# Side-chain chemistry of a minibinder for a streptococcal PqqD family protein

This site on a PqqD family protein from Streptococcus sets nonpolar side chains beside charged groups and exposed backbone. Covering nonpolar surface is generally favorable, but polar groups stripped of water need new partners, and a binder must manage both within a small space.

Target sequence: MAYKISHDIDITEDNGYQVLHRYSDDTYFSLQKDYLFILLSYNGLNNLNDIAKVFSNHKGISINCSLEYVEKVQNYFISERIIFKDENKNHSY

Starting 88-residue minibinder: MKLSDYFDPKYFPLLEEVGRLFVERGDREGLIELLEKHANVDERKKEIVRMRLDFYEKRYSEAEGEEARRKVVLFFFLWVVFFVRANQ

In silico complex, binder last:
Amino acid sequence: MAYKISHDIDITEDNGYQVLHRYSDDTYFSLQKDYLFILLSYNGLNNLNDIAKVFSNHKGISINCSLEYVEKVQNYFISERIIFKDENKNHSY
Amino acid sequence: MKLSDYFDPKYFPLLEEVGRLFVERGDREGLIELLEKHANVDERKKEIVRMRLDFYEKRYSEAEGEEARRKVVLFFFLWVVFFVRANQ
């Protein structure tokens, strides 16, 4: 299952730290470096295993450890509506 | 602070060209054209790009010292990759 970053989210900085800003509801998210790395892998084509492989190489950890971590991060992004399934949006029209 | 801490190496060719266009040439139209090759950029999105260029160009001109300038460039790179990912 592949996700993509929500269209209304942007990255900016606040006092020297990278933050996400969702302008539709003016919410800010403070993300640690590894979360940002993972977030930048969502393109509507990469599934969980694809992202975990890239992250495993990035951190030099086993694929199993990477999968566990990336799944946690992905669930956070889903719950905060930072990522969505490609073309699975509800539209009023 | 290394680029590899933030980016998959597959982005390095893009970021190298972004750096050239932003730092060395100040080529706004070239940057917009480059982003159009990597993302869906309609006219509304082009205006967003221009506003971000204004922001980062100002920060770069105000930065005192090479470390501060590198930090501005890093944040611009993060924004660029994020923009490309968010508009695929």

All structures and effects on binding described here are computed predictions, not measurements.

In the starting model, the binder's fourth helix lies against the target's strands and a neighboring helix. Its third helix faces acidic target residues, while its N-terminal region reaches the target's Lys33, Leu40 and His58. Each variant mutates the best binder so far, called the parent, and is compared with it.

## Ala86→Pro

Proline in place of Ala86 is predicted to destabilize the complex. The alanine, late in helix 4, only grazes the target's Ile5, Ser6 and His7, and the variant has no reliable docked position. Proline lacks a backbone NH and may distort this end of the helix.

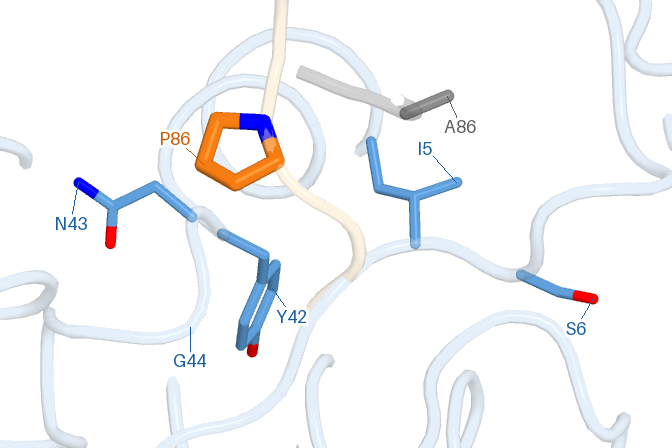
Ala86→Pro, laid onto the parent's pose, with the old side chain gray, the new one orange, and target Ile5, Ser6, Tyr42, Asn43 and Gly44 blue. Dashes in these pictures mark polar contacts in a single prediction; only those that persist from model to model count as bonds in the text.

## Phe75→Tyr, Phe82→Tyr and Ala86→Leu

Tyrosines at 75 and 82 with leucine at 86 are predicted to destabilize the complex. In the parent, Phe75 rests on target Glu13, Gly16 and Gln18, while Phe82 nestles among target Ile5, Ile9, Asp10, Ile11, Leu20, Leu39 and Leu40. The variant cannot be placed confidently. Burying a hydroxyl at 82 may be costly, but the three effects cannot be separated.

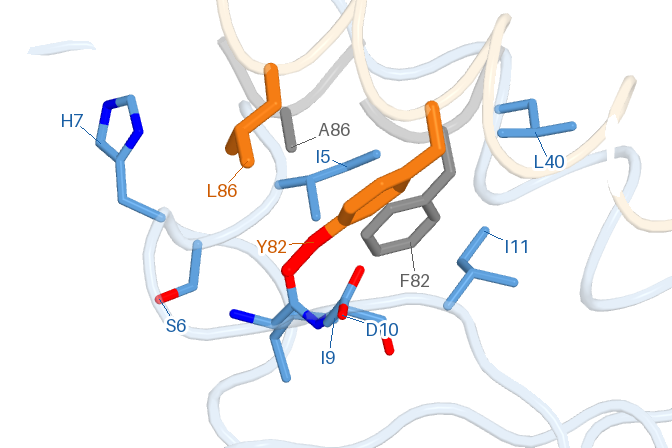
Phe82→Tyr and Ala86→Leu, with target residues including Ile5, Ile9, Ile11 and Leu40.

## Gln88→Glu

Changing the terminal Gln88 to glutamate is expected to destabilize the complex. Gln88 makes a backbone hydrogen bond to the target's Lys4, and the variant's placement is uncertain. An acid near a lysine looks attractive, so the contacts do not explain this result.

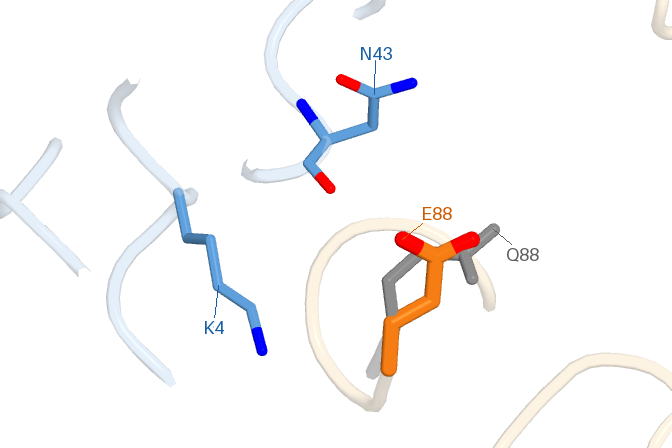
Gln88→Glu beside target Lys4 and Asn43.

## Ser61→Ala

Alanine at 61 leaves the predicted stability essentially unchanged, and the parent is kept. Neither side chain at this helix 3 position touches the target consistently. Elsewhere, binder Trp79 loses its hydrogen bond to target Asp10, which suggests that this bond is dispensable.

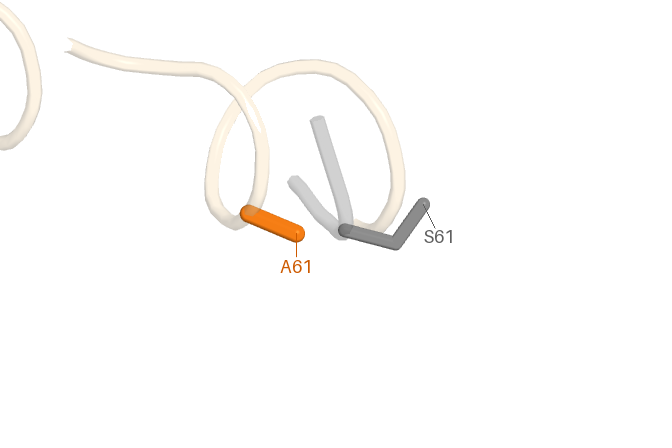
Ser61→Ala, with no target residue near enough to draw.

## Tyr6→Glu, Leu78→Lys and Phe82→Tyr

Together, Glu6, Lys78 and Tyr82 are predicted to destabilize the complex. The parent's Tyr6, in the opening loop, leans on target Lys33, and its Leu78, in helix 4, on target Gln18. No dependable pose emerges for the variant. Charging two packing positions could be responsible, as could the hydroxyl at 82.

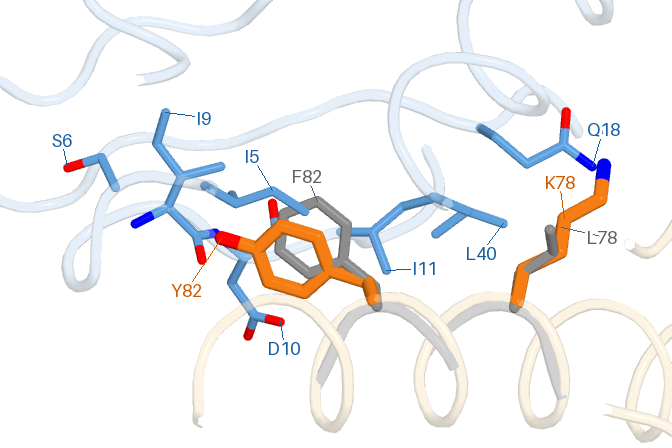
Phe82→Tyr and Leu78→Lys overlaid on the parent's pose, with target residues including Ile11, Gln18 and Leu40.

## Arg59→Tyr, Phe75→His and Ala86→Tyr

Destabilization is also predicted for tyrosines at 59 and 86 with histidine at 75. The parent's Arg59, on helix 3, forms a salt bridge with target Glu13, which neutral tyrosine cannot reproduce. The variant also has a more polar ring at 75 and more bulk at 86, and without a trustworthy pose the cause stays open.

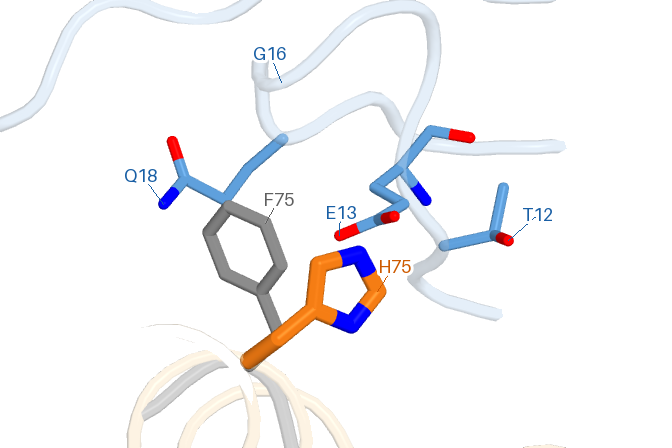
Phe75→His overlaid on the parent's pose, near target Thr12, Glu13, Gly16 and Gln18.

## Phe7→Asp, Lys10→Leu and Phe82→Trp

The combination of Asp7, Leu10 and Trp82 is computed to destabilize the complex. The parent's loop residue Phe7 covers target Leu40, whereas its Lys10, in helix 1, merely brushes target Asn46. The variant docks ambiguously. Aspartate is a poor partner for leucine, and tryptophan may crowd the space at 82, though neither is tested alone.

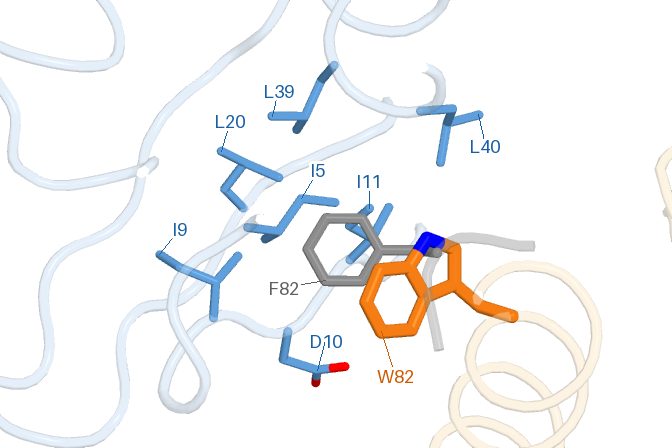
Phe82→Trp among target Ile5, Ile9, Asp10, Ile11, Leu20, Leu39 and Leu40.

## Arg52→Gln

On its own, Arg52→Gln is predicted to destabilize the complex. From helix 3, the arginine pairs with target Asp10 and hydrogen-bonds to the backbone of target Ile11. With glutamine, no convincing pose remains. Glutamine can still donate hydrogen bonds, so the missing charge or reach probably matters.

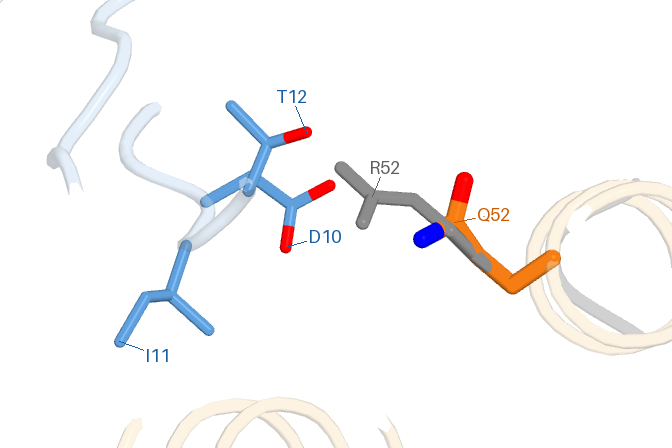
Arg52→Gln overlaid on the parent's pose, beside target Asp10, Ile11 and Thr12.

## Trp79→His

Histidine in place of Trp79 is expected to destabilize the complex. This helix 4 tryptophan lies against target Ile11 and hydrogen-bonds to target Asp10, while the variant's contacts are unresolved. Since Ser61→Ala sheds that bond without apparent cost, reduced packing by the smaller ring is the likelier explanation.

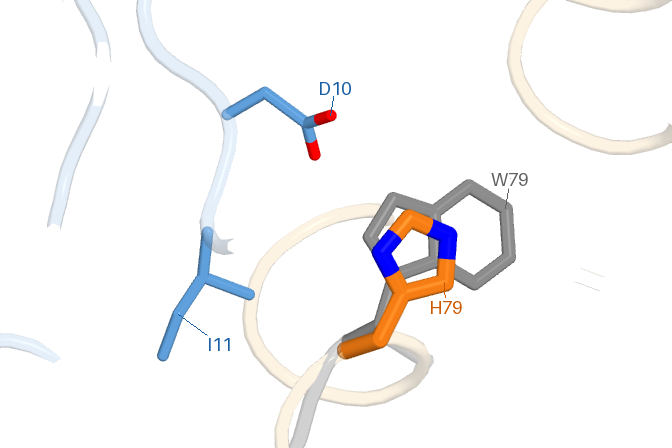
Trp79→His next to target Asp10 and Ile11.

## Arg52→Gln, Arg59→Phe and Leu78→Arg

A variant carrying Gln52, Phe59 and Arg78 is predicted to destabilize the complex. It removes the arginines that pair with target Asp10 and Glu13, and puts a charge where leucine meets target Gln18. No clear binding arrangement results. Arg52→Gln is already unfavorable alone, so little follows about the other two.

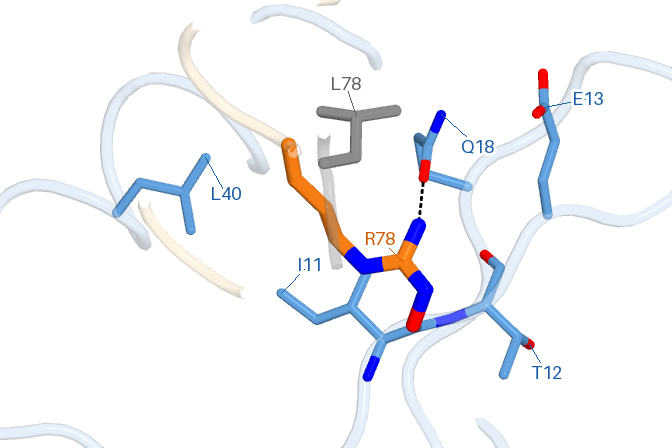
Leu78→Arg, with target Ile11, Thr12, Glu13, Gln18 and Leu40.

## Ala86→Gln

Glutamine at 86 is predicted to stabilize the complex, and this variant replaces the starting design as parent. Where alanine hardly reaches the target, glutamine packs against target Ile5 and hydrogen-bonds to the backbone of target Ser6. It probably helps by offering an amide to exposed backbone while, unlike proline, suiting a helix.

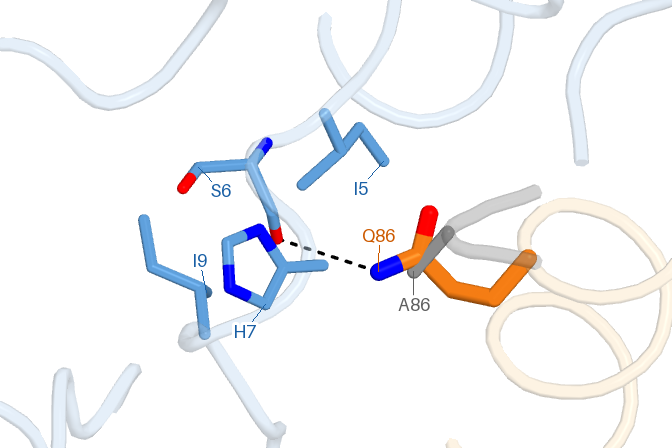
Ala86→Gln beside target Ile5, Ser6, His7 and Ile9.

## Leu14→Phe, Leu35→Met and Phe55→Tyr

Introducing Phe14, Met35 and Tyr55 is computed to stabilize the complex, and all three join Gln86 in the parent. On helix 3, Phe55 simply rests against target Glu13, whereas tyrosine hydrogen-bonds to it. Binder positions 14 and 35, in helices 1 and 2, make no lasting target contact before or after.

Elsewhere, binder Asp5 registers a salt bridge to target Lys33, as it does in the starting model, and binder Asp8 gains contact with target Val54. Binder Phe75 loses contact with target Tyr17. The new hydroxyl is an appealing explanation, but changes within the binder's fold could also contribute.

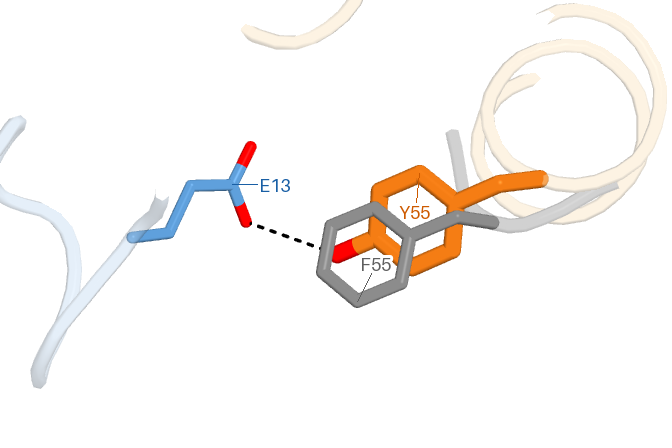
Phe55→Tyr facing target Glu13.

## Val18→Pro

Val18→Pro is predicted to destabilize the complex severely. Neither residue makes steady contact with the target, but proline probably disturbs helix 1 and shifts the interface indirectly. Binder Ser4 loses its backbone hydrogen bond to target His58, and binder Lys71 its bond to the backbone of target Gly16. Regaining the bond from binder Trp79 to target Asp10 does not compensate.

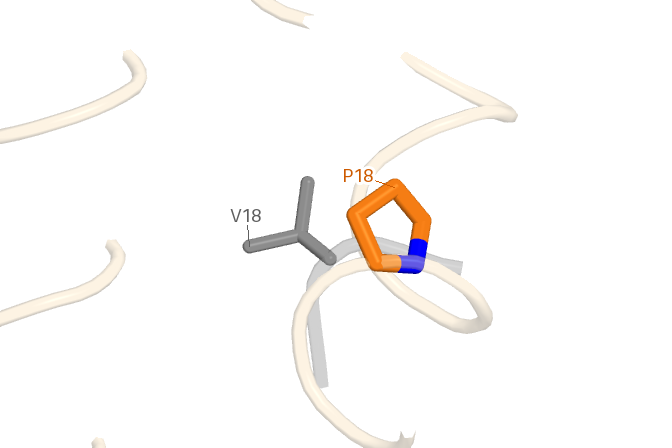
Val18→Pro, with no target residue close enough to show.

## Arg52→Tyr

A large destabilization is predicted when tyrosine replaces Arg52. The arginine engages target Asp10 and the backbone of target Ile11, and the variant cannot be reliably positioned. Both neutral replacements fare worse, which supports a need for a long, positively charged side chain.

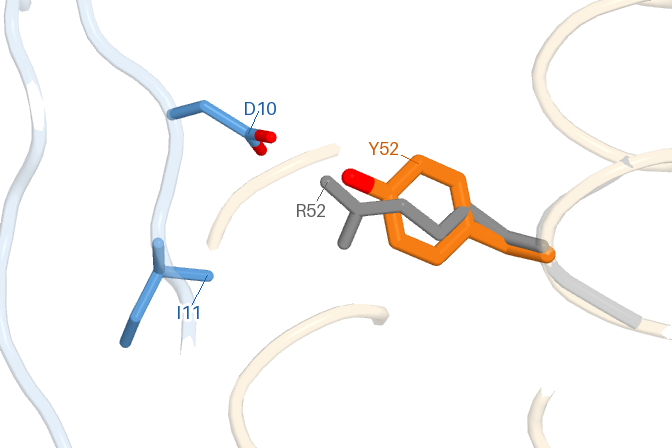
Arg52→Tyr overlaid on the parent's pose, near target Asp10 and Ile11.

## Tyr6→Phe, Tyr55→Ile and Phe82→Tyr

Phe6, Ile55 and Tyr82 together are expected to destabilize the complex greatly. The parent's Tyr6 touches target Lys33 and Leu36, its Tyr55 bonds to target Glu13, and its Phe82 occupies the nonpolar cluster. The variant's pose is undetermined. Isoleucine cannot make the hydrogen bond, and Tyr82 again brings a hydroxyl to greasy surroundings, but no single mutation can be blamed.

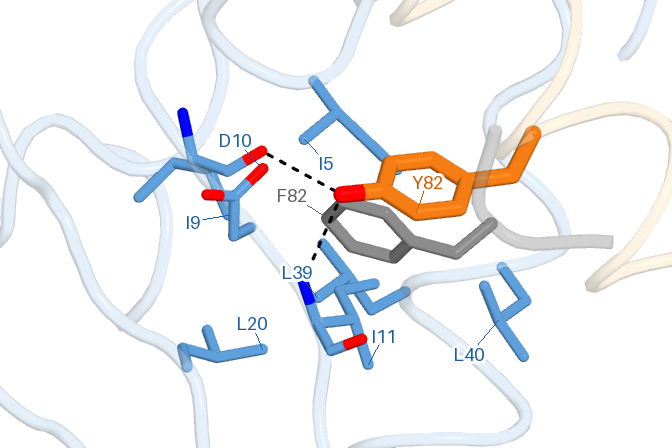
Phe82→Tyr among target Ile5, Ile9, Asp10, Ile11, Leu20, Leu39 and Leu40.

## Arg85→Leu

Replacing Arg85 with leucine is predicted to stabilize the complex strongly, and the mutation is kept. This helix 4 arginine hydrogen-bonds to the backbone of target Leu40 and touches target Asn43. Leucine gives up the bond and packs against target Ile5, Leu40 and Asn43. Binder Gln86 gains a backbone hydrogen bond to target His7, while binder Phe82 loses contact with target Leu40. Leucine plausibly covers this nonpolar edge without the cost of partly burying a charge.

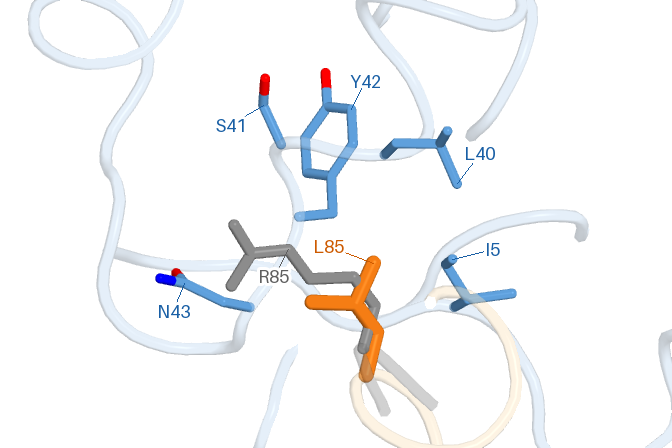
Arg85→Leu, with target Ile5, Leu40, Ser41, Tyr42 and Asn43.

## What the target asks of a binder

The best design carries Leu14→Phe, Leu35→Met, Phe55→Tyr, Arg85→Leu and Ala86→Gln. Its interface is modelled confidently, and its complex is predicted to be far more stable than the starting one.

Final sequence: MKLSDYFDPKYFPFLEEVGRLFVERGDREGLIELMEKHANVDERKKEIVRMRLDYYEKRYSEAEGEEARRKVVLFFFLWVVFFVLQNQ

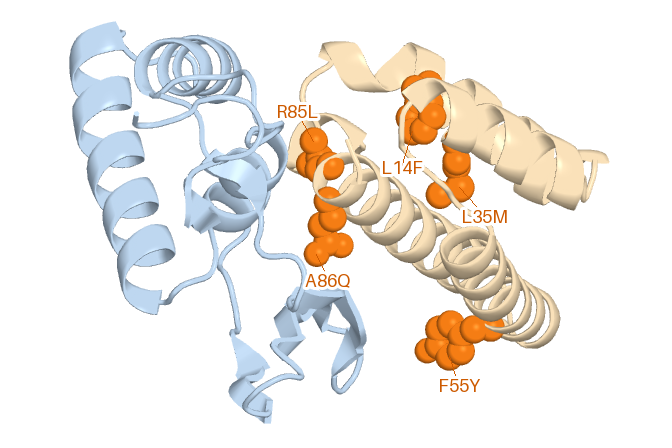
The final complex, with the target pale blue, the binder pale orange, and side chains that differ from the start as orange spheres.

The predictions favor a largely nonpolar face on binder helix 4, built from Phe75, Leu78, Trp79, Phe82 and Leu85. Single mutations support a large ring at 79 and leucine at 85. Phe82 sits at the center of the target's nonpolar cluster, and every variant replacing it fares worse, although each carries other mutations.

Around this face, the predictions favor matched polar partners: binder Arg52 for target Asp10, binder Tyr55 and Arg59 for target Glu13, and binder Gln86 for the backbone of target Ser6 and Ile9. The evidence is most direct at 52 and 86. The binder's opening loop extends the interface onto the target's helices, with aromatic rings at 6 and 7. The predictions disfavor neutral residues at 52, glutamate at 88, proline within the helices and, less certainly, new charges at packing positions or a larger or more polar ring at 82.